The target is a DUF2188 domain-containing protein from Actinomycetes: MATSVTHEVWIELCSGGRAFVGQEIATRAEASAIANTWIRIARDEPDGMHETMTGSGIVVRGSAIVAVRVQKEVPRRPLAPPRDGSWL

The starting binder is a nanobody, numbered sequentially rather than by an antibody scheme: QVQLQESGGGLVQAGSSLRLACAATGSIYSIPIAGWYRQAPGKQRGMVAIIDDEGNTSYADSVKGRFTISRDNAKNTVYLQMNSLKPEDTATYYCHAYIQTKRGGVYTPDGYWGQGTQVTVSS

Structure prediction before any mutation:
Amino acid sequence: MATSVTHEVWIELCSGGRAFVGQEIATRAEASAIANTWIRIARDEPDGMHETMTGSGIVVRGSAIVAVRVQKEVPRRPLAPPRDGSWL
Amino acid sequence: QVQLQESGGGLVQAGSSLRLACAATGSIYSIPIAGWYRQAPGKQRGMVAIIDDEGNTSYADSVKGRFTISRDNAKNTVYLQMNSLKPEDTATYYCHAYIQTKRGGVYTPDGYWGQGTQVTVSS
């Protein structure tokens, strides 16, 4: 059954790099809320230092963010419901 | 260290109301997203309601018009007002929040779950 669609959120950096800020997100509403958080970081916290996901080791300054994207993930076998860390 | 603590669950008759609360404590910079999820025995955990830090909400179809999510940012607390409860609402209700903490000058987001509170609705 390929009825479970998940979402991912990632940021594009002025360096040309990209980083995920959310993966395996069950609903579009949740993914949009995460994306809006990162849009506000880029707009309102240009000097703030933010790790992209817990444990990623990727720390970005708000001013380095040039785009935020929400994208549907390619579905795999039926996904477990959100547990710990699903929004990250 | 962040912890989420749910309260307000219980055993009630069909048609009753309950209000769940989820209090976040610890070194919290912000709570961009919070929500309530539920899991009944033998079912997968599912989203009930979410609220962002601008007040935008989203609800599962099964609870629209009966449940209301809200938040009190001064108390770092998220509420679920559950009206017109049905036996089908019986589940363990979990709070889940996307919370930024600050360590060493760096803001780090993570997802946090509460331990759950039981809601049982009898006919």

The site spans a helical face of the target (E30, A33, I34, T37, W38, R40), the loop residue E45, and the strand and loop from M49 to T54. The binder's CDR1 and CDR2 lie mainly against the helix, while CDR3 pairs with the strand. All structures and binding effects here are computed, and would need experiments to confirm them.

Each design is built on, and compared with, the best so far, called the reference. Residues belong to the binder unless marked as the target's.

## Design 1: P32Y+T108A

P32 in CDR1 rests on target T37, while T108 in CDR3 hydrogen-bonds to target E51 and touches target T54. Against the reference, the pair is at a large predicted disadvantage. No reliable pose emerges. Crowding by tyrosine or loss of the threonine hydroxyl could be responsible, but the two cannot be separated.

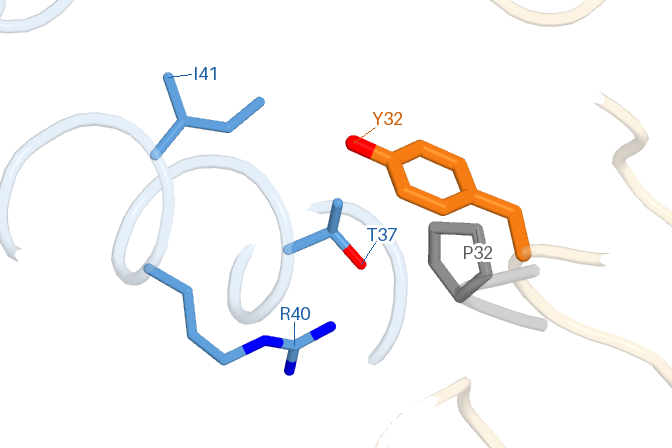
P32Y near target T37, R40 and I41, with the old side chain gray, the new one orange and target residues blue. Dashes in these pictures mark polar contacts in a single prediction; a bond that most other predictions lack is treated as absent in the text.

## Design 2: V106N

V106 in CDR3 sits against target M49 and V59. Frankly, the mutant looks like a step backward in the prediction. Asparagine only grazes target M49, and the binder shifts, losing hydrogen bonds to target W38 and M49 while gaining one to target E30. A polar amide probably suits this hydrophobic patch poorly.

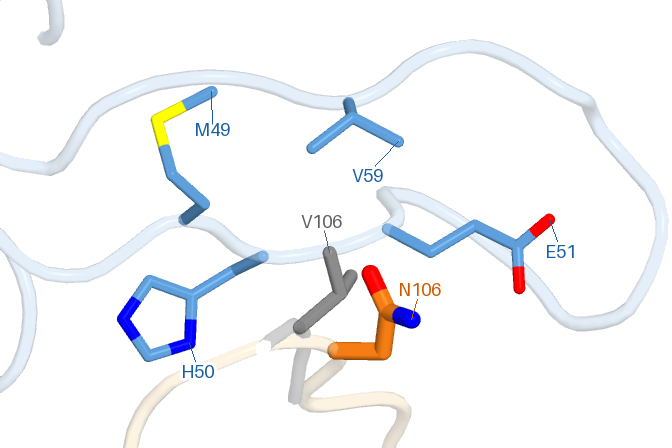
V106N with target M49, H50, E51 and V59.

## Design 3: Y98V+Y107F

In CDR3, Y98 lies on target I34 and hydrogen-bonds to target W38. Y107 pairs its backbone with target M49 and E51 and leans on target H50. The combination is predicted to be very unfavorable for binding. The binder cannot be placed reliably, and neither mutation can be blamed alone.

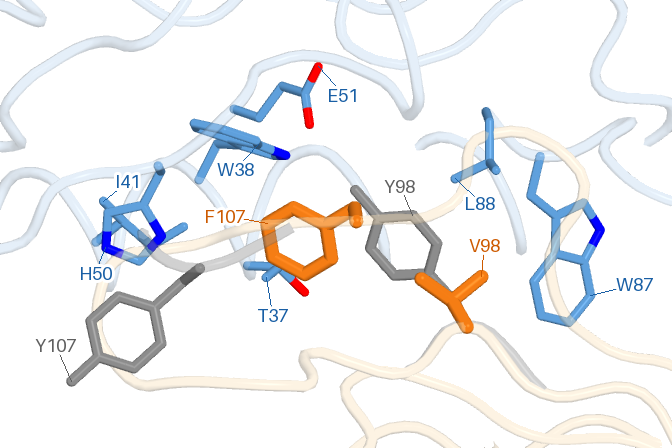
Y98V+Y107F laid onto the reference pose, with target T37, W38, I41, H50 and E51.

## Design 4: G105L

G105 in CDR3 only brushes target M49. In G105L versus the reference, the computed advantage goes to the reference by a wide margin. There is no dependable pose to inspect. The loop may need glycine's backbone freedom, or may lack room for a side chain.

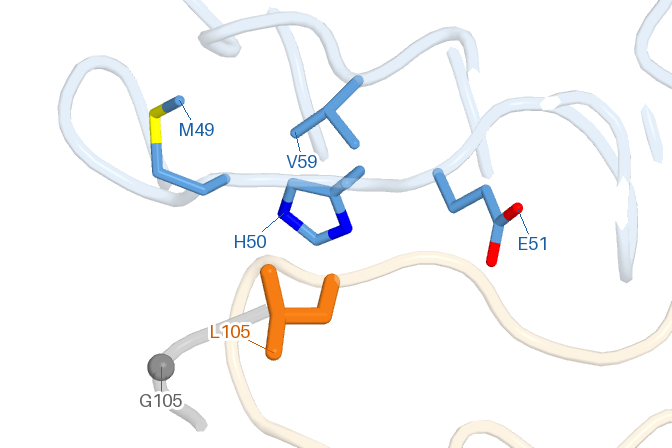
G105L laid onto the reference pose, with target M49, H50, E51 and V59.

## Design 5: I33L+Y98F

I33 in CDR1 contacts target A33, I34 and W87, and Y98 bridges target I34 and W38. As modelled, this mutant looks like a setback. Leucine keeps only target A33. Phenylalanine still meets target I34 but has no hydroxyl to bond with target W38. Either loss could account for the result.

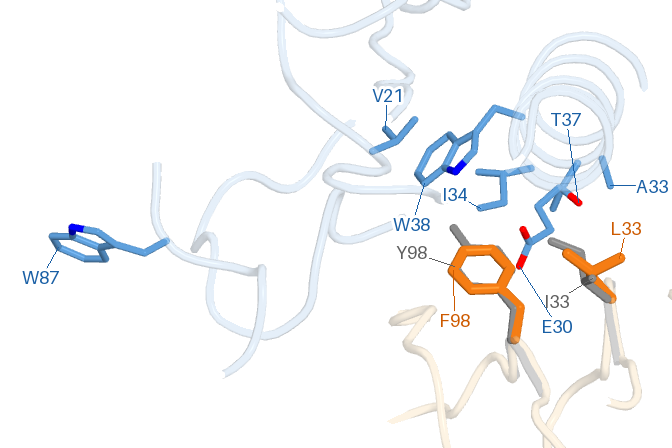
I33L+Y98F among target A33, I34, W38 and W87.

## Design 6: P109K

P109 in CDR3 hydrogen-bonds through its backbone to target T54. P109K is predicted to be unfavorable for binding. Lysine preserves that bond, yet Y98 loses its bond to target W38. Proline's rigid ring may help position other parts of the loop.

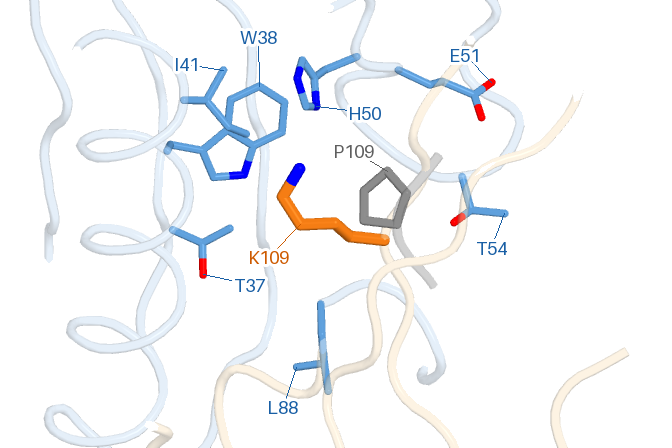
P109K with target W38, I41, H50 and T54.

## Design 7: Y98W

Y98 offers its ring to target I34 and its hydroxyl to target W38. Between Y98W and the reference, predicted binding favors the reference. Tryptophan retains the packing, but the hydrogen bond disappears and the pose moves. A larger ring apparently cannot replace a well-placed hydroxyl.

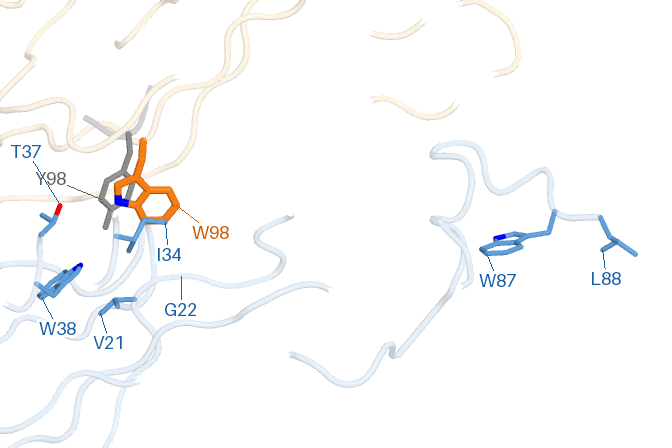
Y98W with target V21, I34, T37 and W38.

## Design 8: Q100R+Y107K

Both CDR3 residues meet target H50, Q100 by a hydrogen bond and Y107 by packing alongside its backbone pairing. Honestly, this mutant looks like an improvement in predicted binding, and it becomes the reference.

R100 and K107 each form a salt bridge with target E45. R100 also lies against target I41, K107 preserves the strand pairing, and Y98 gains contact with target T37. Long, positive side chains plausibly complement the glutamate, though neither mutation can take sole credit.

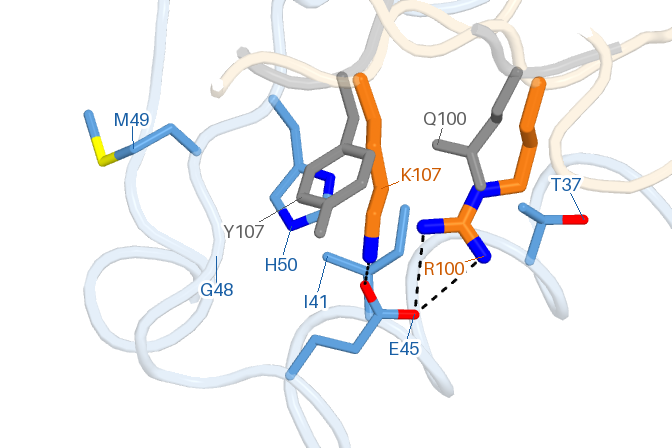
Q100R+Y107K with target I41, E45, M49 and H50.

## Design 9: I33P+Y112D

I33 now rests on target E30 and A33, while Y112 in CDR3 scarcely reaches target T54. The pair is computed to be strongly unfavorable for binding. No trustworthy pose results. Proline might distort CDR1, or aspartate might unsettle CDR3, but there are no contacts to decide from.

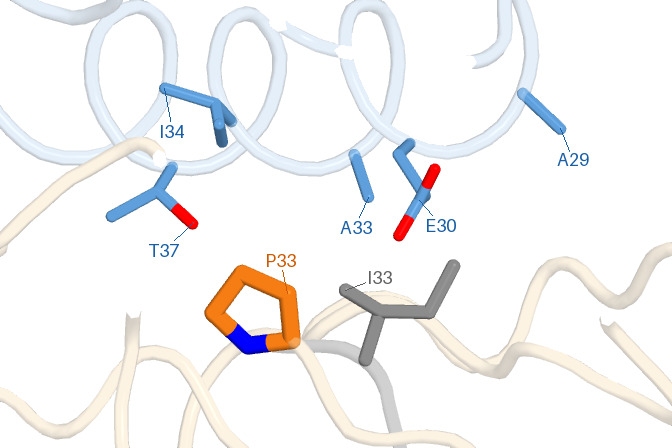
I33P with target A29, E30, A33, I34 and T37.

## Design 10: D52N

D52 in CDR2 makes only glancing contact with target A33. Set against the reference, D52N is predicted to fall far behind. Asparagine finds no stable partner and the binder shifts, losing K107's salt bridge and packing against target T37 and W38. The slight original contact does not explain so large an effect, but the carboxylate may support the binder's own loop shape.

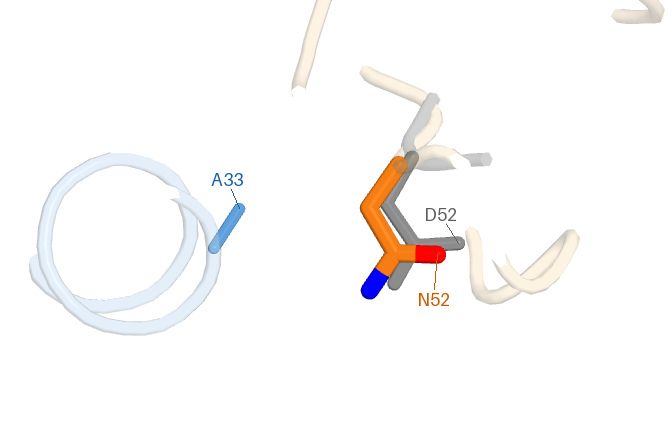
D52N beside target A33.

## Design 11: G105H

G105 still just skims target M49. In the model, the histidine mutant looks like a long step backward. H105 touches and hydrogen-bonds to target T54, but in a displaced pose that separates V106 from target M49 and breaks Y98's bond to target W38. As with leucine, the loop seems unable to accept bulk here.

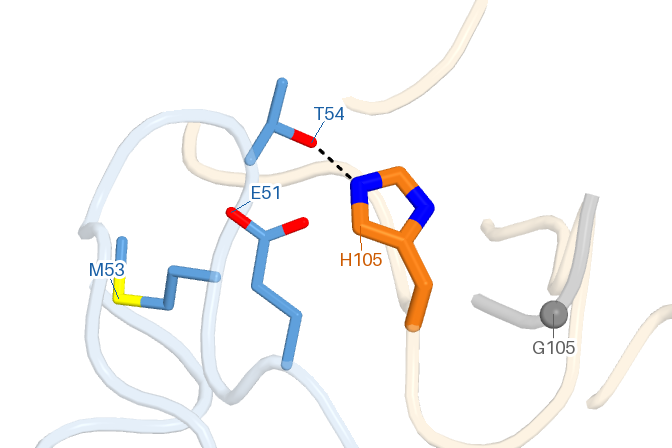
G105H with the old binder laid onto the new pose, near target E51, M53 and T54.

## Design 12: D110G

D110 in CDR3 lies against target T54 and hydrogen-bonds to its side chain and backbone. D110G is predicted to be favorable for binding, and is carried forward.

Glycine hardly meets target T54, and Y98 loses contact with target T37. However, P109 now settles on target T52 and M53 and makes a backbone-to-backbone bond with target T54. Glycine's flexibility probably lets its neighbor fit more closely, outweighing the lost bonds.

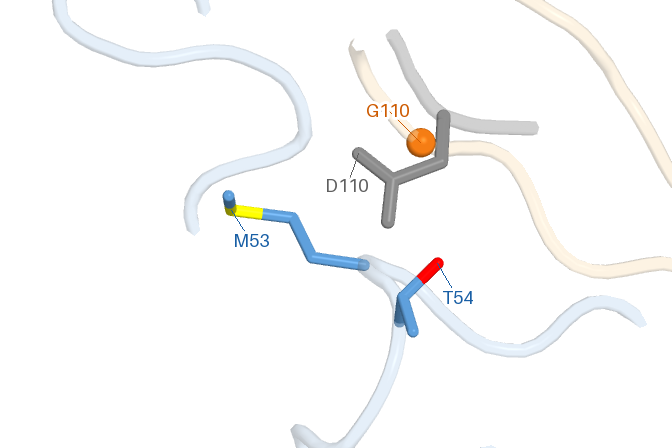
D110G beside target M53 and T54.

## Design 13: K107V

K107 forms a salt bridge with target E45 and runs along target M49, H50 and E51. Compared with K107V, the reference holds a large predicted advantage. The binder shifts and valine lands on target T37, without the salt bridge or strand pairing. Y98's bonds to target W38 and the backbone of target V21 also go. A short, branched, uncharged residue seems unable to hold this register.

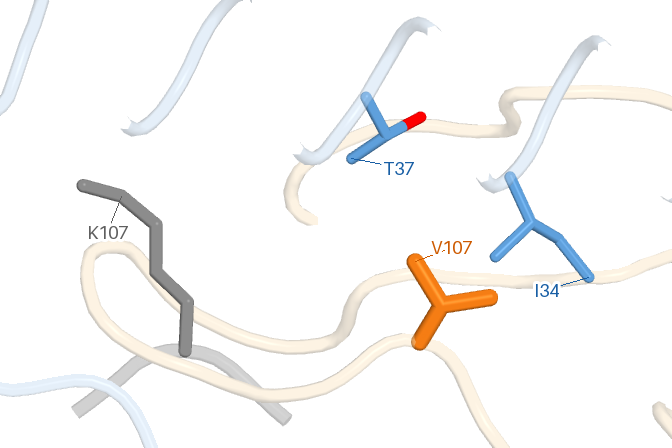
K107V with the old binder laid onto the new pose, near target I34 and T37.

## Design 14: D52Y

D52 remains at the fringe of target A33. The tyrosine mutant looks like a major loss in expected binding. It yields no credible pose. Since both a similarly sized amide and a large ring fare badly, the carboxylate itself probably matters.

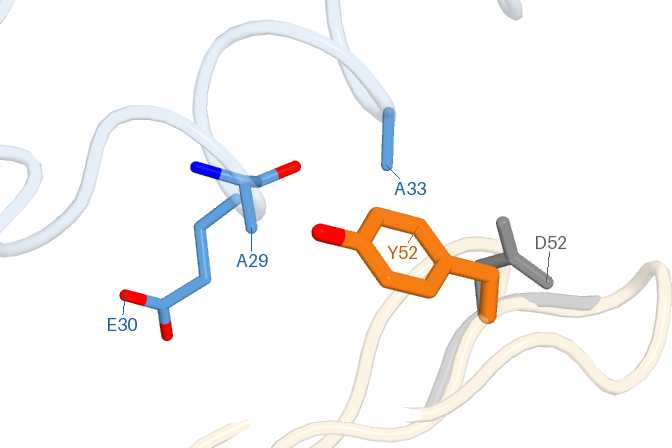
D52Y laid onto the reference pose, with target A29, E30 and A33.

## Design 15: G111L

G111 in CDR3 has no consistent contact with the target. G111L is computed to be favorable for binding, and joins the reference. Leucine lightly touches target Q23 and I25. It may add a little hydrophobic cover or steady the loop, but such faint contacts leave the reason uncertain.

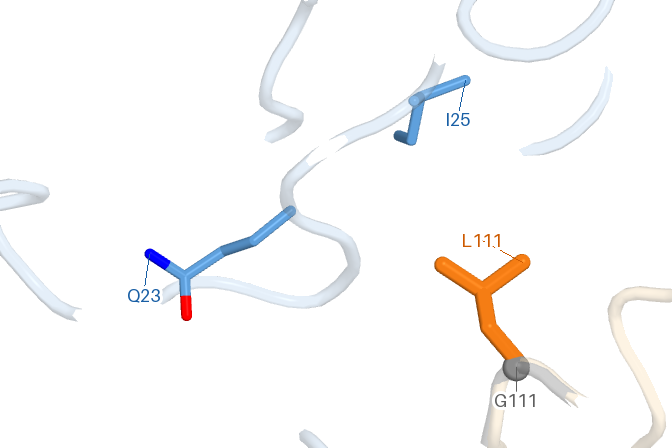
G111L beside target Q23 and I25.

## Design 16: Y98S

Y98 rests on target I34 and hydrogen-bonds to target W38 and the backbone of target V21. In Y98S versus the reference, the prediction heavily favors the reference. Serine still touches target I34 but makes neither bond. Together with the other substitutions here, this suggests that the hydroxyl needs tyrosine's ring to reach its partners.

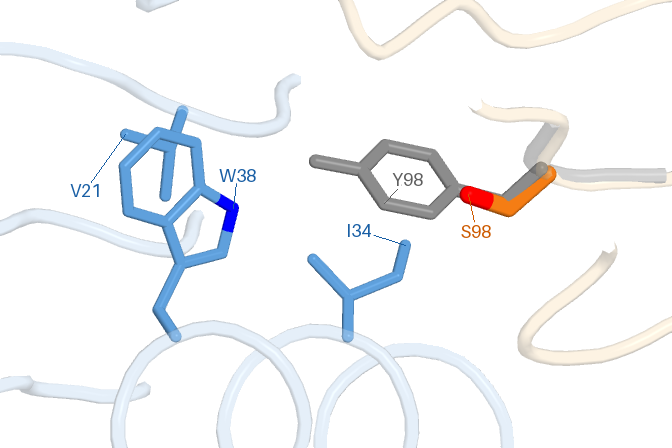
Y98S with target V21, I34 and W38.

## What the target favors

The best design carries Q100R+Y107K+D110G+G111L and is predicted to bind far better than the start: QVQLQESGGGLVQAGSSLRLACAATGSIYSIPIAGWYRQAPGKQRGMVAIIDDEGNTSYADSVKGRFTISRDNAKNTVYLQMNSLKPEDTATYYCHAYIRTKRGGVKTPGLYWGQGTQVTVSS

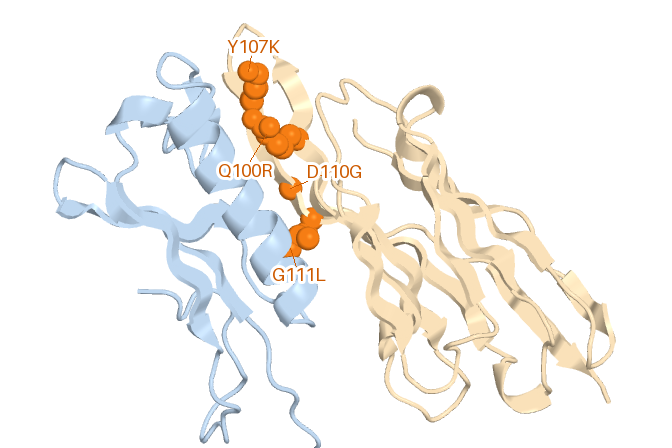
The final complex, with the target pale blue, the binder pale orange and the mutated side chains as orange spheres.

The predictions favor an interface led by CDR3. They prefer tyrosine at 98 to reach target V21 and W38, and a hydrophobic valine at 106 against target M49 and V59. Long, positive side chains at 100 and 107 suit target E45, with the backbone of 107 paired to the target strand. Proline at 109, glycine at 110 and leucine at 111 complete the preferred loop. On the helix, P32, I33, Y37 and I50 supply packing, while D53 and E54 form salt bridges with target R40, although none of these is mutated alone.

The predictions argue against bulk at 105, a polar amide at 106, valine at 107, and replacing Y98 or D52. G105 and D52 carry a wider lesson: a residue that hardly touches the target is not necessarily free to change.